Interviewer: The starting design is a nanobody against a bacterial PIN domain-containing protein, with each chain numbered sequentially.

Target: MIGLDTNVLVRFLTQDDPLQSAQANAFIERQLSPAEPGIIGHIVLCEVGWVLSRAYGYSREQVADALGALLTCRDFQVESPDLGILALQDYRHGTADFSDYLLGRAHQRLGARYTVTFDRKAAEVSQFALLA

Starting binder: EVQLVESGGGVVQPGGSLRLSCAASGFRFIMRQMYWYRQAAGIERELIARIGIISNTYYVDSVKGRFTISRDNSENTMYLQMNSLRAEDTGLYYCAADRYYTFDDSDIGYWGQGTLVTVSS

Computed backbone of the complex, before any changes:
């Protein structure tokens, strides 16, 4: 199995570089399958979310659609995909960054009752508590 | 086998609305750029809208602001919401998809059968 870096996924999703996007397209089409998927770690998933939102200016809906595509396509194997799906649901209904929601869900999986934060947006969900 | 099946065409008065659907099967829908084309009588098919993997959209000027393309990856279905319809919107509307990850509307690999839209007073 082969790991996918953030920049490969961003080129594939955005199609913004004629050469590198074509290379990413060909690799994903020819080398990845449900039998031999590309690996996407949580770090990469969060970076994709941040890059699409902050660097490319995509809406939350568009970012959520992209992350949902990565989480549900059988050509990819995402790290602990159940946590990613829960975090994506939180992201669609909330206002914080996707990485915040994934952090909160990951800490719960590790046994945390909640995660303390200064981020008022993240603290709108019960996985977090605002540190006053 | 790849199949694209359009529906939702019909007869409507100028200023009216229609919603077209394209049900897709036989390929990795979530990973394809999808297209709507239309063909008026005696004219070649023309691109009117496309939607990418991240729901990024493009519209030709003649439909911009009136038509909305969308996709539902859980249902393998693409939609075209057509508002403020005009007589010149009359034609056969085709759903299309890339054969490969080319993202180039000059190399369409798969076509539906078309659904007829008639705008008449």
């Amino acid at each position: 199995m082969i790991g996918l870096d953030t920049n490969v996924l961003v080129r594939f999703l955005t199609q913004d570089d004629p050469l590198q996007s074509a290379q990413a397209n060909a690799f994903i089409e020819r080398q990845l399958s449900p039998a031999e998927p590309g690996i996407i770690g949580h770090i990469v998933l969060c970076e994709v979310g941040w890059v699409l939102s902050r660097a490319y200016g995509y809406s939350r809906e568009q970012v959520a659609d992209a992350l949902g595509a990565l989480l549900t396509c059988r050509d990819f194997q995402v790290e602990s995909p159940d946590l990613g799906i829960l975090a994506l649901q939180d992201y669609r209904h909330g206002t914080a960054d996707f990485s915040d929601y994934l952090l909160g869900r990951a800490h719960q999986r590790l046994g945390a009752r909640y995660t303390v934060t200064f981020d008022r947006k993240a603290a709108e969900v019960s996985q977090f508590a605002l540190l006053a | 086998e790849v199949q694209l099946v359009e529906s939702g065409g019909g007869v409507v008065q100028p200023g009216g609305s229609l919603r077209l659907s394209c049900a897709a099967s036989g390929f990795r829908f979530i990973m394809r750029q999808m297209y709507w084309y239309r063909q008026a009588a005696g004219i070649e098919r023309e691109l009117i809208a496309r939607i990418g993997i991240i729901s990024n959209t493009y519209y030709v000027d003649s439909v911009k602001g009136r038509f909305t393309i969308s996709r539902d990856n859980s249902e393998n279905t693409m939609y075209l919401q057509m508002n403020s319809l005009r007589a010149e919107d009359t034609g056969l509307y085709y759903c299309a998809a890339d054969r490969y990850y080319t993202f180039d509307d000059s190399d369409i690999g798969y076509w539906g059968q078309g659904t007829l839209v008639t705008v008449s007073s």

How does it sit?

Designer: Binder residues I30, M31, I53 and I54 cover a largely hydrophobic target patch that includes F12, L13, A69 and C73. The binder's R28 and R32 form salt bridges at the target's acidic E29 and D75 site, and CDR3 adds Y101 and F103. All structures and outcomes here are computed, not measured.

Interviewer: Binder I54, in CDR2, rests against target L13, Y58 and A66. True or false: I54P changes binding very little.

Designer: False; predicted binding deteriorates. No reliable pose emerges, but proline may distort the loop and cover the patch less well.

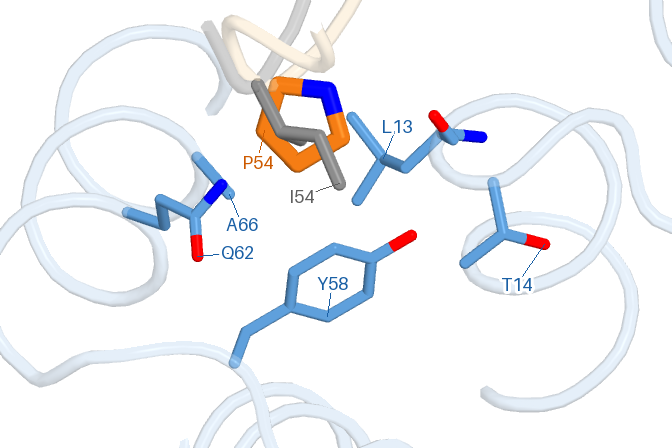
I54P overlaid on the earlier pose near target L13, Y58 and A66, with the old side chain gray, the new one orange and target residues blue. Each close-up shows one of several predicted models, with close polar atoms joined by dashes; a bond that most other predictions lack is treated as absent in the text.

Interviewer: Binder M31 touches target F12, C73 and F76, while binder N56 grazes target Y58 and Q62. How would you characterise the impact of M31W+N56H on the bound state?

Designer: It is predicted to be destabilised, with no dependable pose. Tryptophan may be too bulky, though either change could be responsible.

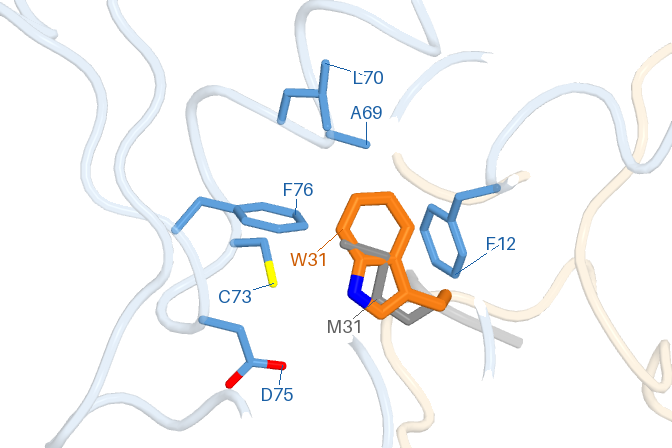
M31W beside target F12, C73 and F76.

Interviewer: Binder Y100, in CDR3, makes no lasting target contact. Is the Y100K variant going to bind worse?

Designer: No, far better in the prediction, making it the best design so far. K100 lies against target E29 and forms a salt bridge with target D75, so positive charge probably suits this acidic spot. The gain comes although binder R28 loses its bridge to D75 and binder Y101 loses its contacts with target N25.

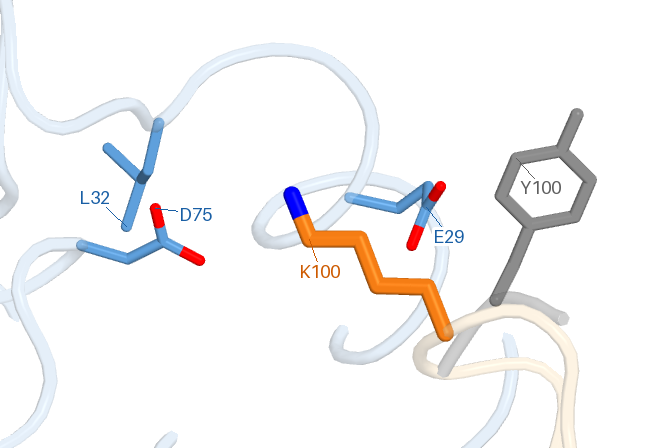
Y100K near target E29, L32 and D75, with the old binder overlaid on the new pose.

Interviewer: Binder Y101 now sits against target F12, I28 and E29, with a backbone hydrogen bond to E29 and a hydrogen bond to target D75. Suppose Y101K is introduced. What happens?

Designer: Binding is expected to weaken greatly. The pose is uncertain, but lysine probably cannot replace the ring's broad packing surface.

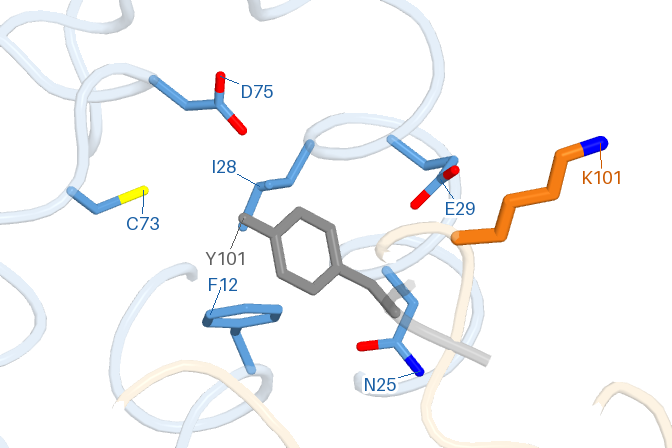
Y101K among target F12, I28, E29 and D75.

Interviewer: Binder N56 only brushes target L13, T14, Y58 and Q62. Identify the impact of N56G on binding strength.

Designer: Predicted strength decreases sharply, with no trustworthy pose. Such light contacts don't explain that; perhaps glycine makes CDR2 too flexible.

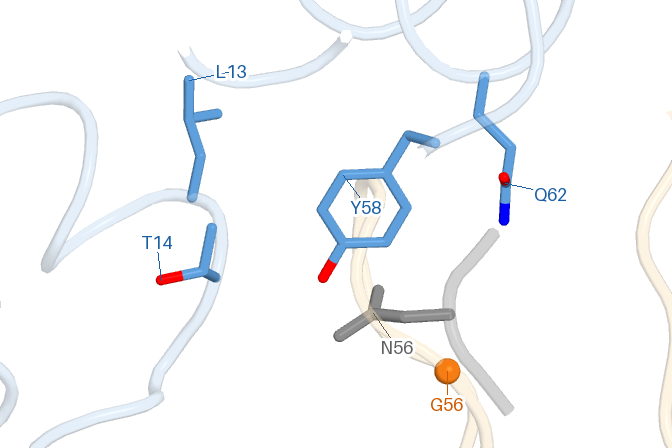
N56G near target L13, T14, Y58 and Q62.

Interviewer: Binder K100 touches target E29 and pairs with target D75. Pick the word for K100V's binding: stronger or weaker?

Designer: Much weaker, as modelled. The variant can't be placed reliably, but short, uncharged valine cannot form the salt bridge, which likely matters.

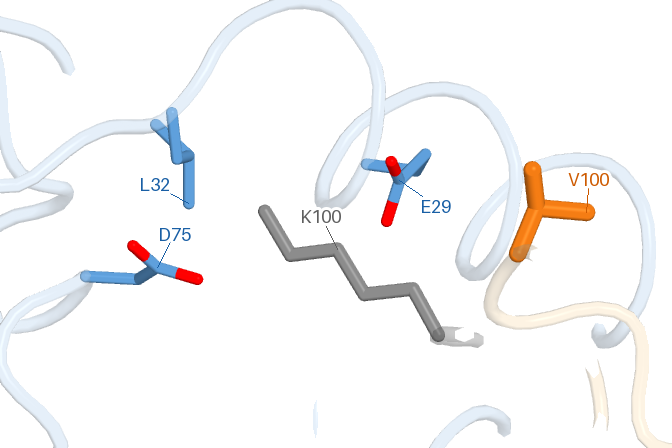
K100V beside target E29, L32 and D75.

Interviewer: Back to binder Y101, which lies on target F12 and I28 and bonds to target E29 and D75. True or false: Y101N changes binding very little.

Designer: False; computed binding deteriorates badly, leaving no clear pose. Asparagine can form hydrogen bonds, but presumably lacks tyrosine's reach and hydrophobic surface.

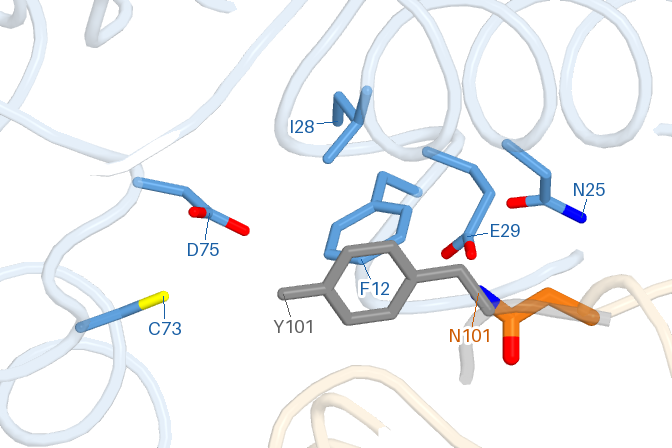
Y101N among target F12, I28, E29 and D75.

Interviewer: Binder I54 now contacts target L13, T14, Y58 and A66, with a backbone hydrogen bond to target Q62. How does I54D affect the bound state?

Designer: It is strongly destabilised in the prediction, and the pose is unresolved. Burying a negative charge against this mostly nonpolar surface is probably costly.

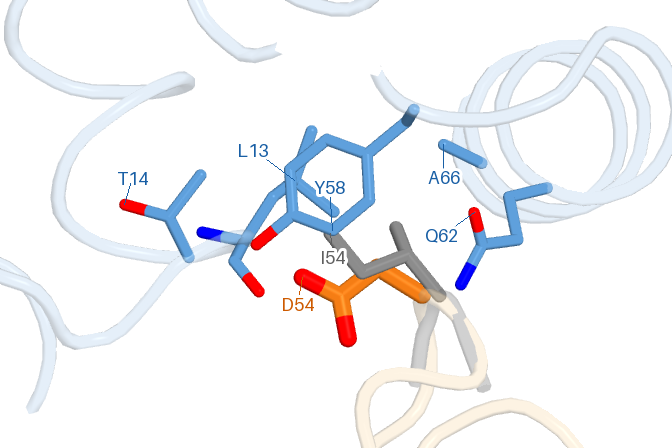
I54D overlaid on the earlier pose near target L13, Y58, Q62 and A66.

Interviewer: Next door, binder S55 skims target Q62 and D65. Will S55N bind worse?

Designer: Yes, far worse by prediction. N55 gains a hydrogen bond to target D65, while binder R28 regains its bridge to target D75 and binder Y101 its backbone bond to target N25. But binder K100 loses its salt bridge, and binder I54 loses its contact with target T14 and its bond to Q62. The larger side chain seems to shift the binder away from more valuable contacts.

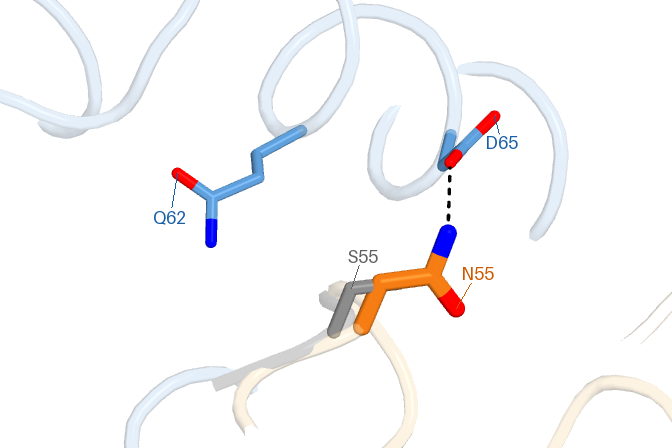
S55N beside target Q62 and D65.

Interviewer: Suppose Y101G removes the binder ring that meets target F12, I28 and E29. What happens to binding?

Designer: It is expected to weaken severely, with no credible pose. As with lysine and asparagine, lost aromatic packing is a likely cause.

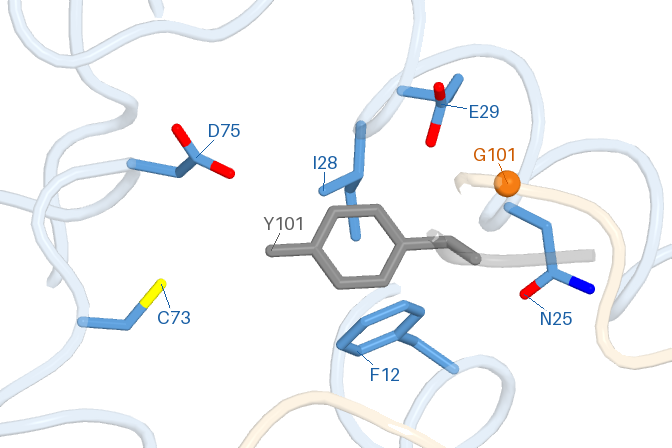
Y101G overlaid on the earlier pose near target F12, I28, E29 and D75.

Interviewer: Binder M31, in CDR1, currently nestles against target F12, A69 and C73. Identify the impact of M31L on binding strength.

Designer: Modelled strength decreases. Of those contacts, L31 keeps only C73. Binder K100 also loses its salt bridge, and binder Y101 its backbone bond to target E29. Branched leucine may fit less well than slender, flexible methionine.

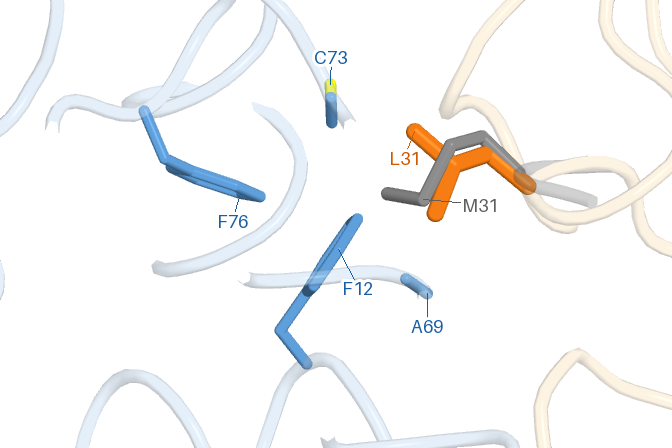
M31L among target F12, A69, C73 and F76.

Interviewer: Binder I30 leans on target A69. Stronger or weaker with I30P?

Designer: Stronger, the prediction says, so I30P joins Y100K in the best design so far. P30 still touches A69, while binder M31 gains target L70 and binder I53 gains target L13, although binder Y101 loses its backbone bond to target E29. Proline may hold CDR1 in a shape that seats the hydrophobic side chains better.

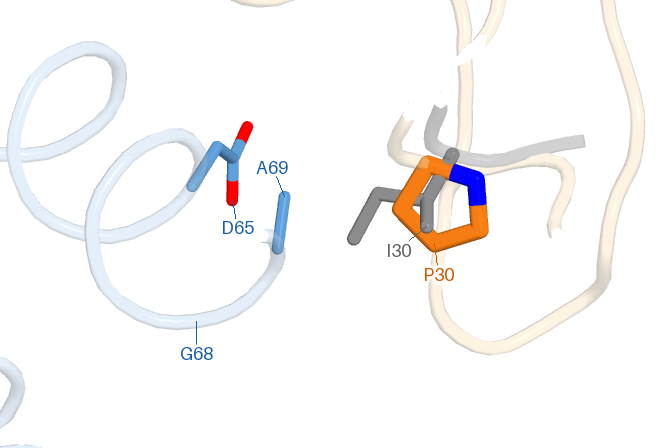
I30P near target D65, G68 and A69.

Interviewer: Binder R28 now lies against target R74, another positive charge. Binder I54 touches target Y58 and A66, with its backbone bonded to target Q62. True or false: R28D+I54V changes binding very little.

Designer: False; predicted binding improves, and both changes are carried forward. D28 touches target C73 and hydrogen-bonds to the backbone of R74. V54 meets target L13 and Y58 and keeps the Q62 bond. Relief of charge repulsion is plausible, as is a better fit for valine, but neither change is assessed alone.

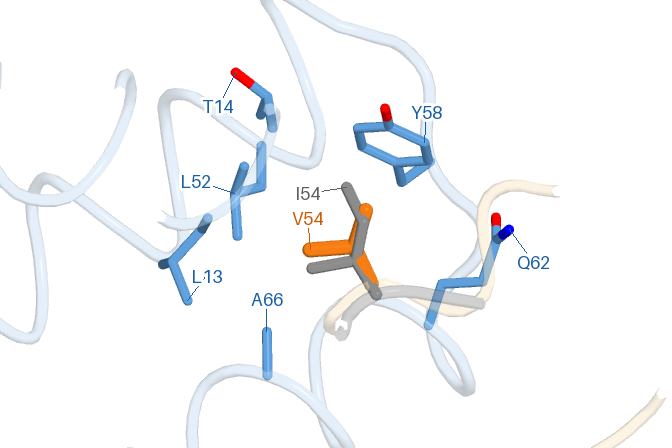
I54V among target L13, Y58, Q62 and A66.

Interviewer: Binder D28 has those contacts with target C73 and R74, and binder N56 lightly touches target T14, Y58 and Q62. How would you characterise the bound state with D28Y+N56T?

Designer: Destabilised, as computed. Y28 contacts target A69, T72 and C73, hydrogen-bonding to T72 and the backbone of A69, while T56 rests on target Y58. Binder V54 gains packing against target Q62, but binder S55 loses its backbone bond to that residue. The new contacts may not repay the lost bonds, though the two changes can't be separated.

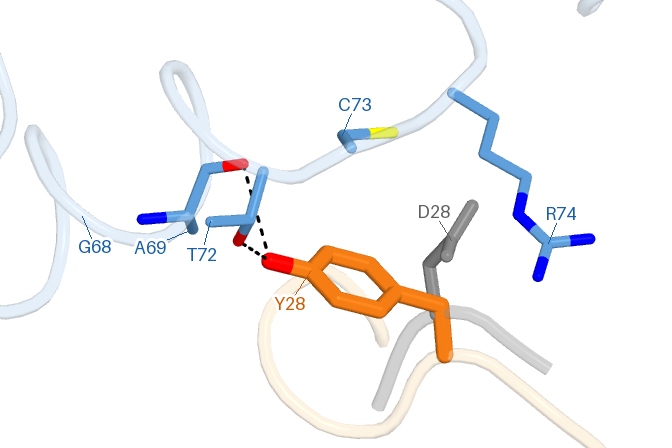
D28Y beside target A69, T72, C73 and R74.

Interviewer: In the best design so far, binder M31 reaches target F12, A69, L70, C73 and F76. Is M31L going to bind worse in this setting?

Designer: Yes, it is again predicted to be worse. L31 keeps A69, C73 and F76 but misses F12 and L70, and binder D28 loses its hold on target C73 and R74. Leucine misses F12 in both rounds, suggesting that methionine's reach matters.

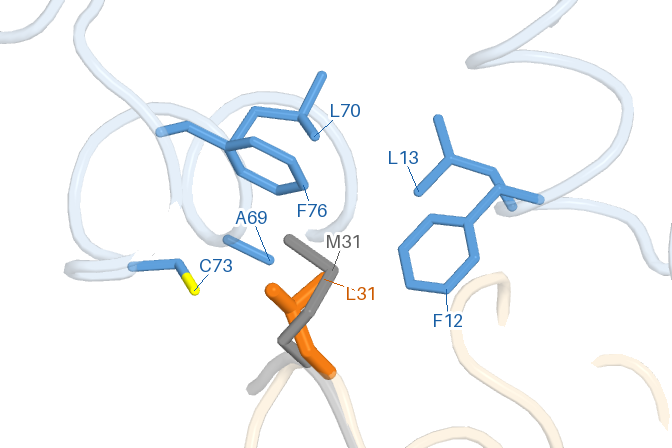
M31L among target F12, A69, L70, C73 and F76.

Interviewer: Which design ranks highest overall?

Designer: The one carrying R28D+I30P+I54V+Y100K. Its predicted binding is far better than the starting design's, and its interface is modelled with confidence.

Final binder: EVQLVESGGGVVQPGGSLRLSCAASGFDFPMRQMYWYRQAAGIERELIARIGIVSNTYYVDSVKGRFTISRDNSENTMYLQMNSLRAEDTGLYYCAADRKYTFDDSDIGYWGQGTLVTVSS

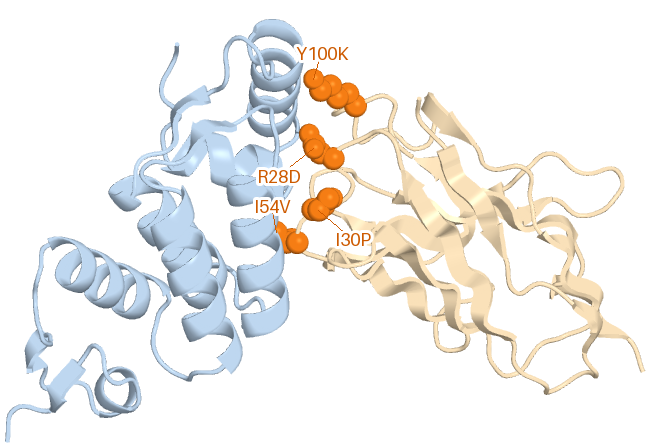
The final complex, with the target pale blue, the binder pale orange and side chains that differ from the start as orange spheres.

Interviewer: What does this target want from a binder?

Designer: In CDR3, the predictions favor lysine at 100 beside target E29 and D75, and tyrosine at 101 against target F12 and I28. Over the hydrophobic patch, they favor proline at binder position 30, flexible methionine at 31 and a branched nonpolar side chain at 54. Binder I53 and F103 also cover target F12, though neither is varied. Aspartate at binder position 28 appears to suit the area around target R74, but is favored only alongside valine at 54.

The predictions argue against losing the binder's charge at 100 or ring at 101, and against leucine at 31, proline or aspartate at 54, asparagine at 55 and glycine at 56. They favor keeping binder S55 and N56, however light their contacts look.